# Mutating an antibody Fv against competence protein J (ComJ)

The ComJ surface covered by this Fv is mostly loops, bordered by short stretches of helix and strand. It combines an acidic loop with a patch of aliphatic and aromatic side chains. The structures and binding effects described here are all computed, and only experiments could confirm them.

Target sequence: MNNKNIQTVDLLITHSQILLRSRDYDEKLSQWGKGNVSQGAVIHKDYVIFDPLPEDAFGANVNIKIENTFNLDENAQRCIVVPFFITDKNKLQVASATEKFDININVTNKTYSLYYEICEGDEIYYNFTLVPEKDTVTAKFLLDDPWGGKKDNPLKEGVF

Starting Fv: VH: QVQLVQSGAEVKKPGSSVKVSCKASGYTITDGTTHWVRQAPGQGLEWIGWISLKYGKTEYNEKFKGKATITADESTNTAYMELSSLRSEDTAVYYCARIDLRIGEAYWGQGTLVTVSS VL: DIQMTQSPSTLSASVGDRVTITCRSSQSPSDDVLSLSVEWYQQKPGKAPKLLIYKNRILESGVPARFSGSGSGTEFTLTISSLQPDDFATYYCFQEFDRRWTFGQGTKVEVK

A model of the two together, with the target as the first chain:
């Protein structure tokens, strides 16, 4: 059992994609439709891809963490919550088009609410916060944001 | 329908400058990155740089730093590329482009011929 | 910086021929990430490049099925199974990394 609740990676973000998955790579789950581009996400049970949005030529810190309650980052510009299932905890990975990192944090549940945040501090950074799920959440925006996100608007799951 | 329409051909003398425009329609230029590419006569495609207006960021191919300046104007939905200190080697067709490879979208301007001759 | 090397530079062919163009990338192979993406463009004289294939093998909408892409690692291939008159053009392989663009030097497909 891992004894840490946070892991930070310096991810080279390529092709406007950040992936969190709890299973092996799957090409079919990695596809985008025009609707997915518009909403900034492709959402599957155990395989989620987000548009990082800020156009930056450098890599960014990505924080993957487990918390008992969600607390919005003071620098968050976008925040999305989705349901996220841990199919295989040994396959928890964050990836871009060109890199992947194994994530070894203290995963003890199968079902989580996943909070994705785009944050602008001195530099852009990203948070993926897993909160143990008591009830199923629906995918939705949690902030009004400068990219068209509206608080409480739903996101559609799957490719469209 | 996304479309990129560029300004017309230019004939310039060595040492002068030129500013090529690229007007977008069917999307707002703040929603993506505009790239510039050149193609000298009989030659291949060569990337110059890009701009993201929303974040005020540009990046250049090292070869074009100090030669090219890429800007954009949200109010007219137009990107620009200025070439300074023109030389005969700068004679080329210049393209603006936007792509999204997640969904296989690629939009290119029609090209602008810049001819530098004495 | 990434280098994209195409082979051949010029190819003489007749209508009906099978045409194969090869592209090698200096970028290391993907390690089961989202994908290492190679794209193929077609360009005719006086026209902007036209995207044919993205993500190595996915045909752009409206591109005829005689075009196909394949490859993995650092070696990629564009194939035209039966060359048509409309296919005489220059072809470029392409990669985007970190929003930087790299084109191959091009392959001109000419009438034999």
């Amino acid at each position: 059992m891992n004894n840490k609740n946070i892991q930070t990676v310096d991810l080279l973000i390529t092709h406007s994609q950040i992936l969190l998955r709890s299973r092996d790579y799957d090409e079919k789950l990695s596809q985008w439709g025009k609707g997915n581009v518009s909403q900034g996400a492709v959402i599957h049970k155990d395989y989620v891809i987000f548009d990082p949005l800020p156009e930056d030529a450098f890599g960014a810190n990505v924080n993957i963490k487990i918390e008992n309650t969600f607390n919005l980052d003071e620098n968050a510009q976008r925040c999305i919550v989705v349901p996220f299932f841990i199919t295989d905890k040994n396959k928890l990975q964050v990836a871009s088009a060109t890199e992947k990192f194994d994530i070894n944090i203290n995963v003890t549940n199968k079902t989580y609410s996943l909070y994705y945040e785009i944050c602008e501090g001195d530099e852009i950074y990203y948070n993926f916060t897993l909160v143990p799920e008591k009830d199923t959440v629906t995918a939705k925006f949690l902030l009004d944001d400068p990219w068209g996100g509206k608080k409480d608007n739903p996101l559609k799951e799957g490719v469209f | 329908q996304v479309q990129l329409v560029q300004s017309g051909a230019e004939v310039k003398k060595p040492g002068s400058s030129v500013k090529v425009s690229c007007k977008a329609s069917g999307y707002t230029i703040t929603d993506g990155t505009t790239h510039w590419v050149r193609q000298a006569p009989g030659q291949g495609l060569e990337w110059i740089g890009w701009i993201s207006l929303k974040y005020g960021k540009t990046e250049y191919n090292e070869k074009f730093k100090g030669k090219a300046t890429i800007t954009a104007d949200e109010s007219t939905n137009t990107a620009y590329m200025e070439l300074s200190s023109l030389r005969s080697e700068d004679t080329a067709v210049y393209y603006c482009a936007r792509i999204d490879l997640r969904i296989g979208e690629a939009y290119w301007g029609q090209g602008t011929l810049v001819t530098v001759s004495s | 910086d990434i280098q994209m090397t195409q082979s051949p530079s010029t190819l003489s062919a007749s209508v009906g021929d099978r045409v194969t163009i090869t592209c090698r990338s200096s970028q290391s192979p993907s390690d089961d990430v989202l994908s290492l993406s190679v794209e193929w463009y077609q360009q005719k004289p006086g026209k902007a490049p036209k995207l044919l294939i993205y993500k190595n093998r996915i045909l752009e909408s409206g591109v005829p099925a005689r075009f196909s892409g394949s490859g993995s690692g650092t070696e990629f291939t564009l194939t035209i199974s039966s060359l048509q008159p409309d296919d005489f053009a220059t072809y470029y392989c392409f990669q985007e990394f970190d929003r930087r663009w790299t084109f191959g030097q091009g392959t001109k497909v000419e009438v034999k």

Residues are numbered sequentially along each chain, not by an antibody numbering scheme. Each mutant is made from and compared with the reference, meaning the best design so far, which is initially the starting Fv.

## Heavy-chain K54→R and light-chain D31→E

This pair is computed to be neutral. In CDR-H2, arginine lies against target W147 as lysine did, and either long cationic side chain can suit an aromatic ring. In CDR-L1, D31 only grazes target K100, and glutamate makes no lasting contact.

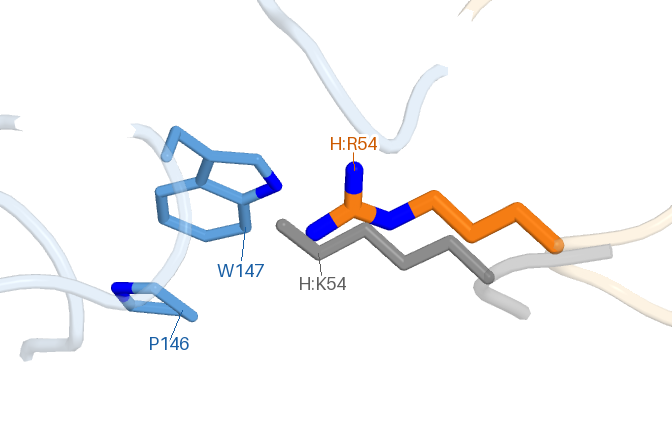
Heavy-chain K54→R near target P146 and W147, with the old side chain gray, the new one orange and target residues blue. Throughout, dashed lines are the polar contacts of just the one model drawn; the description keeps to bonds found in a majority of the models.

## Heavy-chain G32→L and light-chain D32→K

The computed effect is neither favorable nor unfavorable. The CDR-H1 leucine rests against target E55, which glycine hardly reached. Light-chain position 32 keeps its hydrogen bond to target R21 despite the charge reversal, since that bond uses the backbone. The pose shifts, trading some contacts elsewhere for others.

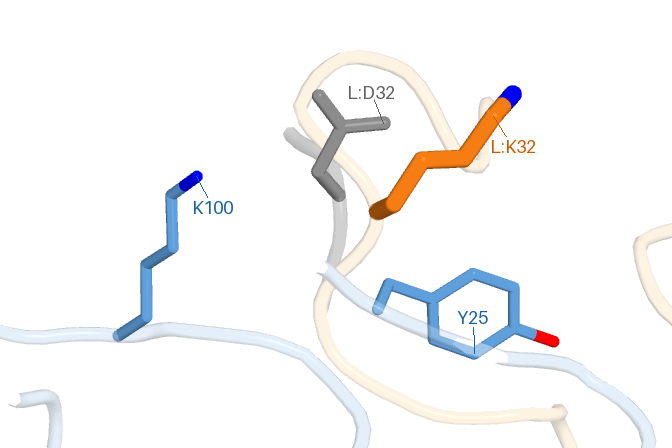
Light-chain D32→K beside target Y25 and K100.

## Heavy-chain S52→P and light-chain D31→E

Again the mutant is computed to be neutral. Proline gives CDR-H2 a contact with target E55 that serine lacked, though its ring cannot complement the charge. Light-chain E31 once more loses the faint contact with target K100.

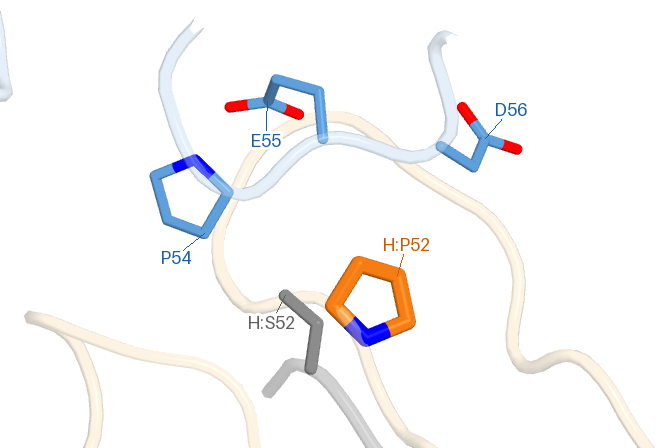
Heavy-chain S52→P next to target P54, E55 and D56.

## Light-chain S35→P and D98→S

Together these are computed to make no difference. Proline, which has no amide hydrogen, replaces a backbone hydrogen bond to target A97 with one to target Q17, and sits against target S30. In CDR-L3, serine gives up aspartate's contact with target A57. Heavy-chain R102 also loses its salt bridge to target D51, so gains and losses may cancel.

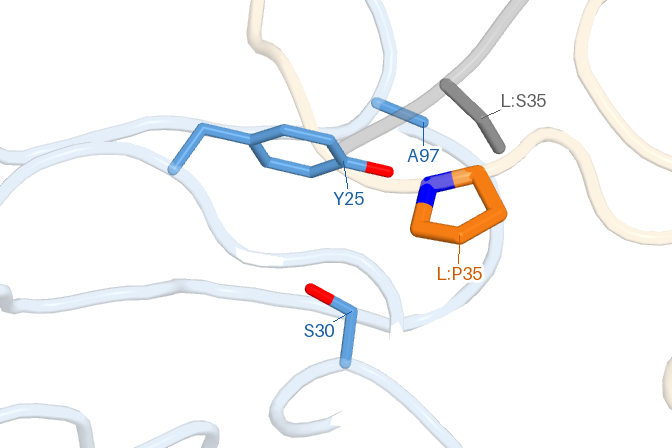
Light-chain S35→P among target Y25, S30 and A97.

## Heavy-chain I103→V and light-chain D32→Q

This mutant is computed to be level with the reference. The shorter CDR-H3 valine withdraws from target W32 and G33 and only brushes target V37. Light-chain Q32 exchanges the bond to target R21 for contact with target K100. Neither original contact seems essential here.

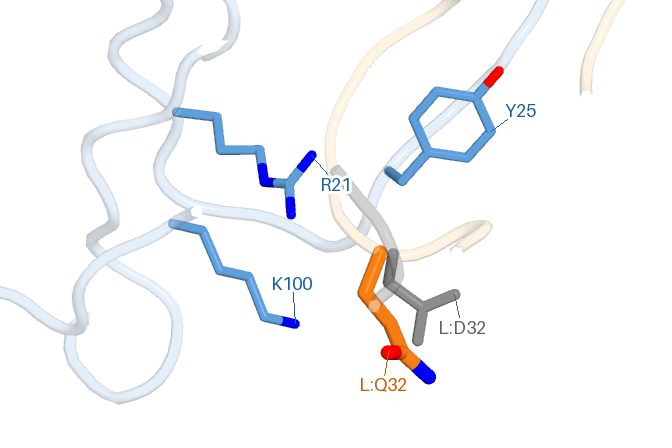
Light-chain D32→Q with target R21, Y25 and K100.

## Heavy-chain T28→S with light-chain V33→L, L34→M and S37→K

The combination is computed to be unfavorable. In CDR-L1, L33 loses valine's contact with target A97. Light-chain M34 stays in the patch around target L19 but loses contact with target S96 and a backbone hydrogen bond to target Y25. Light-chain K37 gains a salt bridge to target E27, while heavy-chain position 28 stays off the interface. A disturbed hydrophobic fit may outweigh the new charge pair.

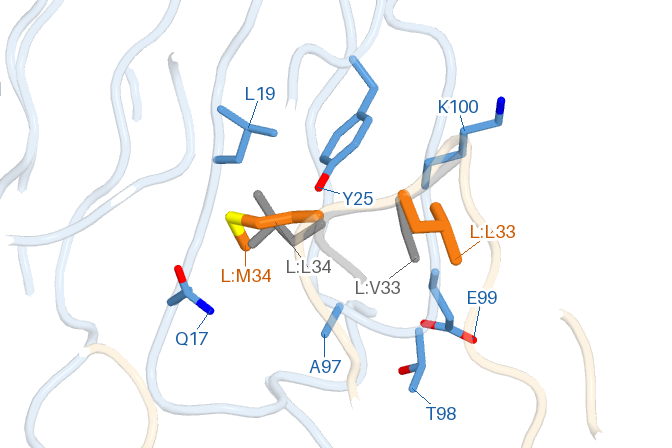
Light-chain L34→M and V33→L against target Q17, L19, Y25 and A97 through K100.

## Heavy-chain D100→F and light-chain S35→N

These mutations are computed to be neutral. In CDR-H3, aspartate skims target V37, and phenylalanine finds no stable partner for its ring. Light-chain N35 hydrogen-bonds to target Y25 in place of serine's backbone bond to target A97, apparently an even exchange.

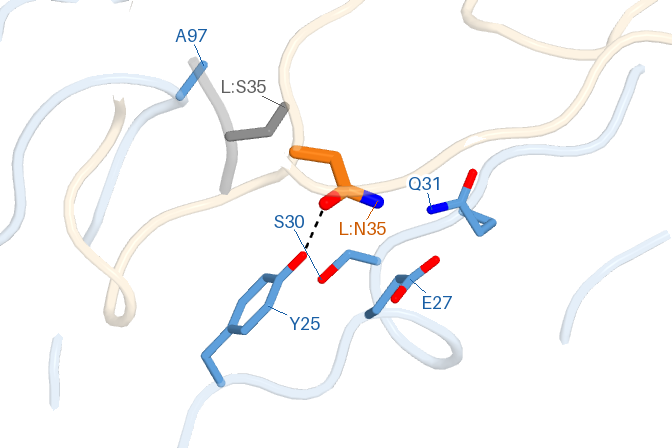
Light-chain S35→N near target Y25, E27, S30, Q31 and A97.

## Heavy-chain T33→S and L101→K

This pair is computed to be favorable and becomes the reference. In CDR-H3, leucine had no lasting contact, whereas lysine lies along target E55. The CDR-H1 serine stays at the fringe of target E55 and D56. Positive charge beside this acidic loop plausibly helps, although no lysine salt bridge appears and neither mutation is tested alone.

Other contacts rearrange too: light-chain Q27 hydrogen-bonds to target H15, light-chain L34 reaches target I49, and light-chain Y54 takes over target V37 from heavy-chain I103.

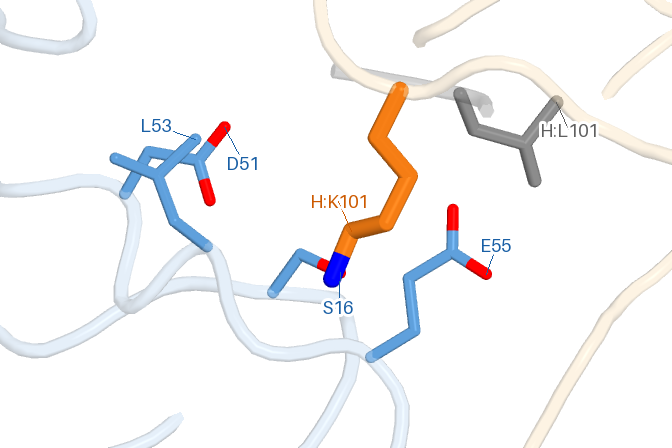
Heavy-chain L101→K near target S16, D51, L53 and E55, with the old binder overlaid on the new pose.

## Heavy-chain K54→A and light-chain D32→S

The result is computed to be strongly unfavorable. In the current reference, light-chain D32 rests against target Y25 as well as bonding to target R21. Serine does neither, and the pose shifts. Heavy-chain K54 has only a marginal contact with target E120 to lose, which makes CDR-L1 the likelier cause.

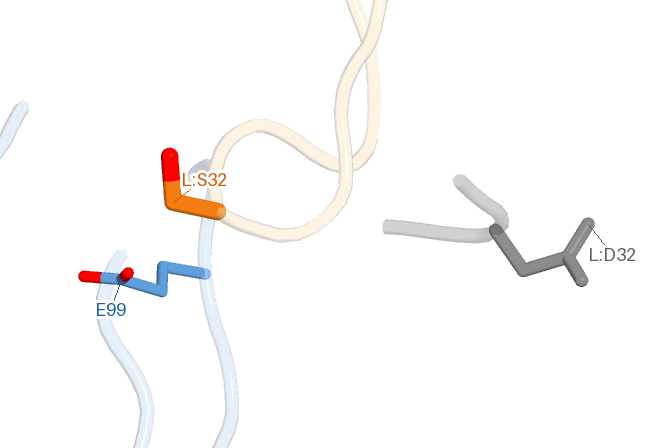
Light-chain D32→S near target E99, with the old binder overlaid on the new pose.

## Heavy-chain K57→R and K101→T with light-chain V33→L and S37→Q

This set is computed to be unfavorable. In CDR-H2, R57 loses lysine's contact with target F58, while heavy-chain T101 leaves target E55 to hydrogen-bond with target H15. Light-chain L33 keeps target A97 but loses T98 through K100, and light-chain Q37 drops the backbone bond to target H15. With the pose also shifting, no single loss can be blamed.

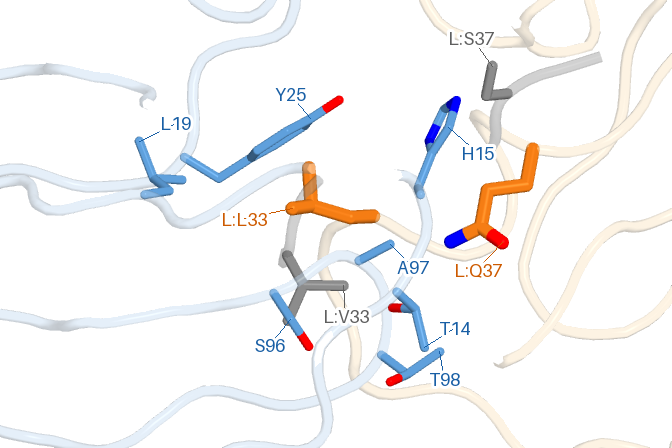
Light-chain V33→L and S37→Q with target T14, H15, L19, Y25 and S96 through T98.

## Light-chain D32→L and L59→F

These two are computed to be strongly unfavorable. Leucine loses aspartate's contacts with target R21 and Y25 and only skims target A97 and T98. In CDR-L2, position 59 remains at the edge of target K34. A greasy side chain at position 32 may seat CDR-L1 poorly, as light-chain L34 also leaves target I49.

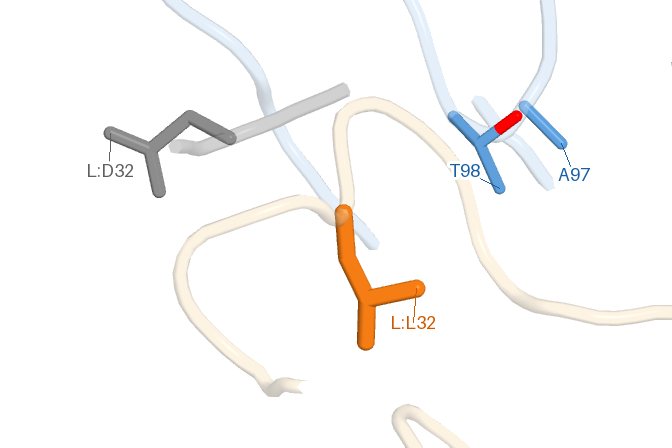
Light-chain D32→L near target A97 and T98, with the old binder overlaid on the new pose.

## Light-chain D32→G and Y54→R

Here too the change is computed to be strongly unfavorable. Glycine retains the backbone bond to target R21 but has no side chain to lay against target Y25. At framework position 54, arginine largely loses tyrosine's hydrophobic contact with target V37. Either loss could matter, and the R21 bond alone does not rescue the mutant.

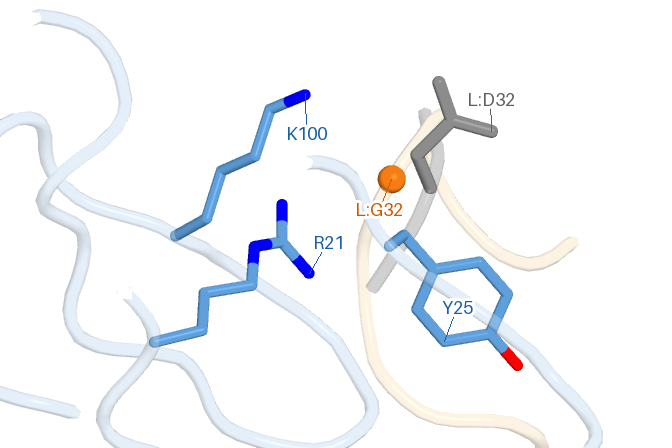
Light-chain D32→G beside target R21, Y25 and K100.

## Heavy-chain S33→I and R102→Y with light-chain P29→R and L36→D

This mutant is computed to be unfavorable. Heavy-chain Y102 preserves arginine's contacts with target L53 and W147, and heavy-chain I33 gains contacts with target E55 and F58. Light-chain D36 still meets target H15, and light-chain R29 is as peripheral as the proline was. These contacts do not explain the decline, though light-chain V33 pulling away from target T98 and K100 may contribute.

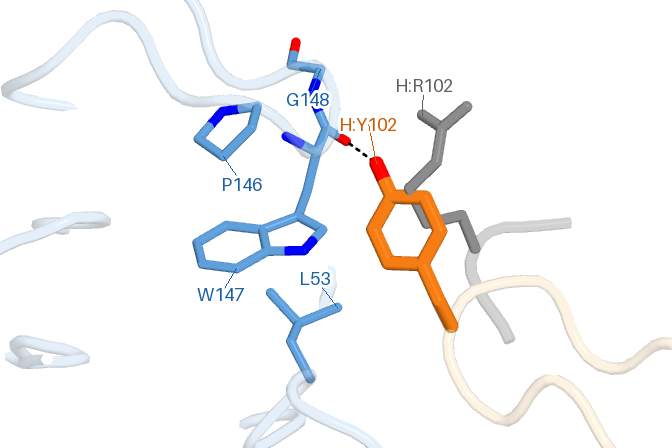
Heavy-chain R102→Y against target L53, P146, W147 and G148.

## Light-chain S35→T, Y54→F, D98→Y and R99→H

The net effect is computed to be neutral. Threonine keeps serine's hydrogen bond to target Y25 and adds a backbone bond to target Q17. Light-chain F54 still covers target V37, suggesting that the hydroxyl is dispensable. In CDR-L3, Y98 gains contact with target L12 and F58, perhaps offsetting the salt bridge to target D56 that H99 gives up.

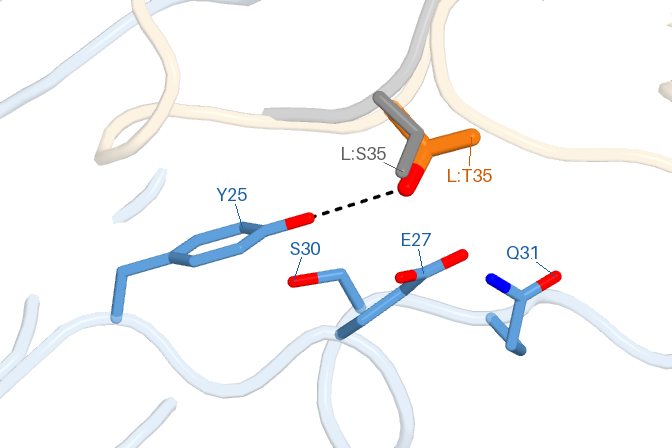
Light-chain S35→T near target Y25, E27, S30 and Q31.

## Heavy-chain W50→H with light-chain D32→E, R57→Y and R99→Y

Taken together, these are computed to be unfavorable. In CDR-H2, the smaller histidine loses tryptophan's contact with target F58. Light-chain Y57 touches target Q31 without arginine's hydrogen bond, and light-chain Y99 swaps the salt bridge to target D56 for a bond to its backbone. Light-chain E32 keeps aspartate's contacts and adds a salt bridge to target K100, so the cost probably lies with the other mutations.

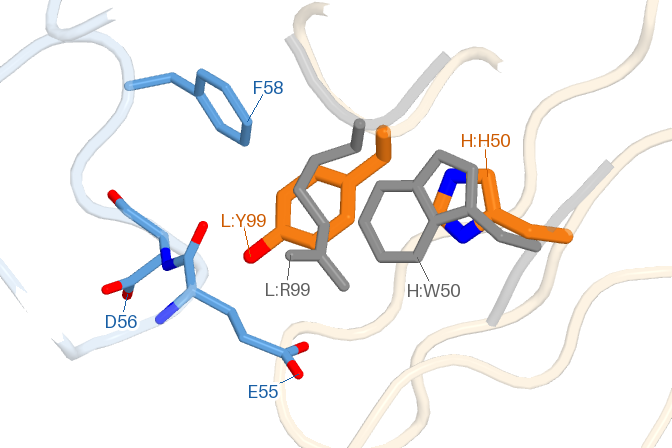
Light-chain R99→Y and heavy-chain W50→H around target E55, D56 and F58.

## Heavy-chain G32→H with light-chain S35→P, S37→L and E96→K

This combination is computed to be favorable and becomes the reference. Light-chain L37 keeps serine's contacts with target H15 and extends to target Q17. Light-chain P35 trades the bond to target Y25 for a backbone bond to target Q17 and contact with target S30. In CDR-L3, E96 hardly reached the target, but lysine hydrogen-bonds through its backbone to target H15 and also bonds to the backbone of target E55. Heavy-chain H32 stays peripheral.

Closer packing and a better charge match may both help, although the credit cannot be divided and proline appeared earlier in a neutral mutant. The gain comes despite light-chain D32 losing its bond to target R21.

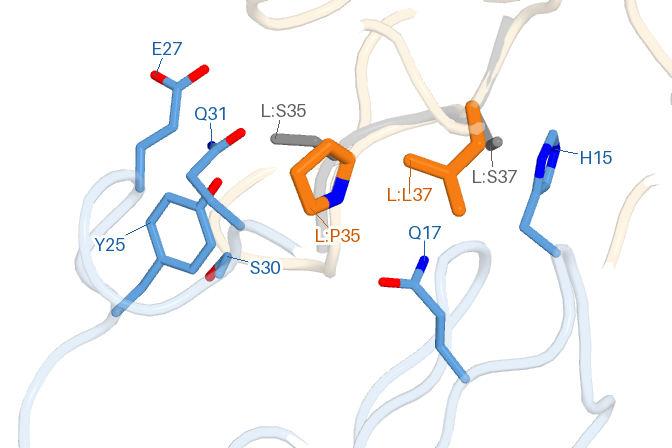
Light-chain S35→P and S37→L with target H15, Q17, Y25, E27, S30 and Q31.

## Heavy-chain R102→L with light-chain S30→K, L37→Y and I58→Y

These mutations are computed to be strongly unfavorable. Heavy-chain L102 touches target L53 and W147 but cannot make arginine's salt bridge to target D51. Light-chain Y37 keeps the backbone bond to target H15 but no longer packs against it. Light-chain K30 adds a hydrogen bond to target T98, and light-chain Y58 adds bonds to target W32 and K34. The lost salt bridge may contribute, but an earlier mutant lost it without penalty, so the cause is uncertain.

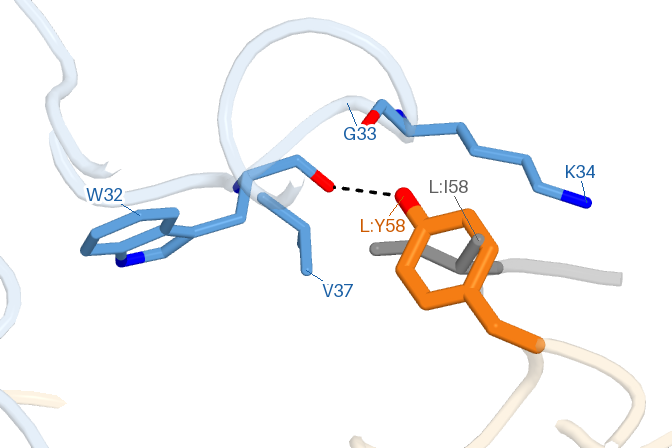
Light-chain I58→Y beside target W32, G33, K34 and V37.

## The resulting design

The best design overall carries heavy-chain G32→H, T33→S and L101→K with light-chain S35→P, S37→L and E96→K. It is computed to be favorable relative to the start, with moderate confidence in the predicted interface.

Final Fv: VH: QVQLVQSGAEVKKPGSSVKVSCKASGYTITDHSTHWVRQAPGQGLEWIGWISLKYGKTEYNEKFKGKATITADESTNTAYMELSSLRSEDTAVYYCARIDKRIGEAYWGQGTLVTVSS VL: DIQMTQSPSTLSASVGDRVTITCRSSQSPSDDVLPLLVEWYQQKPGKAPKLLIYKNRILESGVPARFSGSGSGTEFTLTISSLQPDDFATYYCFQKFDRRWTFGQGTKVEVK

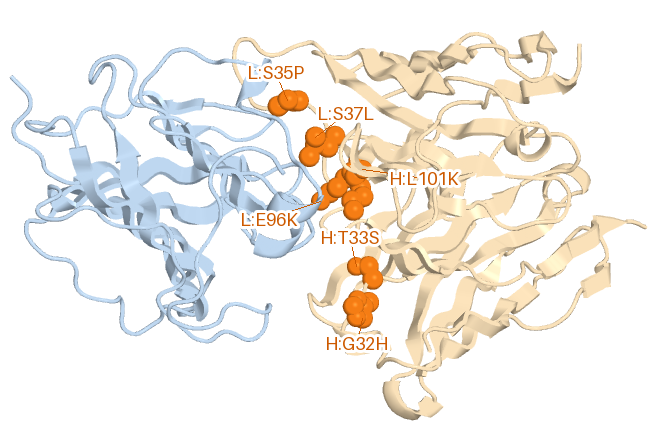
The whole final complex, with ComJ pale blue, the Fv pale orange and side chains that differ from the start as orange spheres.

## What ComJ wants from a binder

The predictions favor an interface carried largely by CDR-L1. Light-chain V33 and L34 supply aliphatic side chains for target L19, I49 and the S96 to K100 stretch, while light-chain P35, L36 and L37 cover target H15, Q17 and S30. Light-chain D32 rests against target Y25. Mutants with serine, leucine or glycine there are computed to be strongly unfavorable, though always with a second mutation, while lysine and glutamine were tolerated in the starting Fv.

Near the acidic surface at target D51, E55 and D56, the models favor positive charge, as at heavy-chain K101 and R102 and light-chain K96. They also favor an aromatic ring at light-chain 54 over target V37, and the best design keeps heavy-chain W50 against target D56.

The predictions argue against enlarging light-chain V33 to leucine, or giving up established packing to gain an extra salt bridge or hydrogen bond. Because every mutant combines mutations, these preferences remain inferences.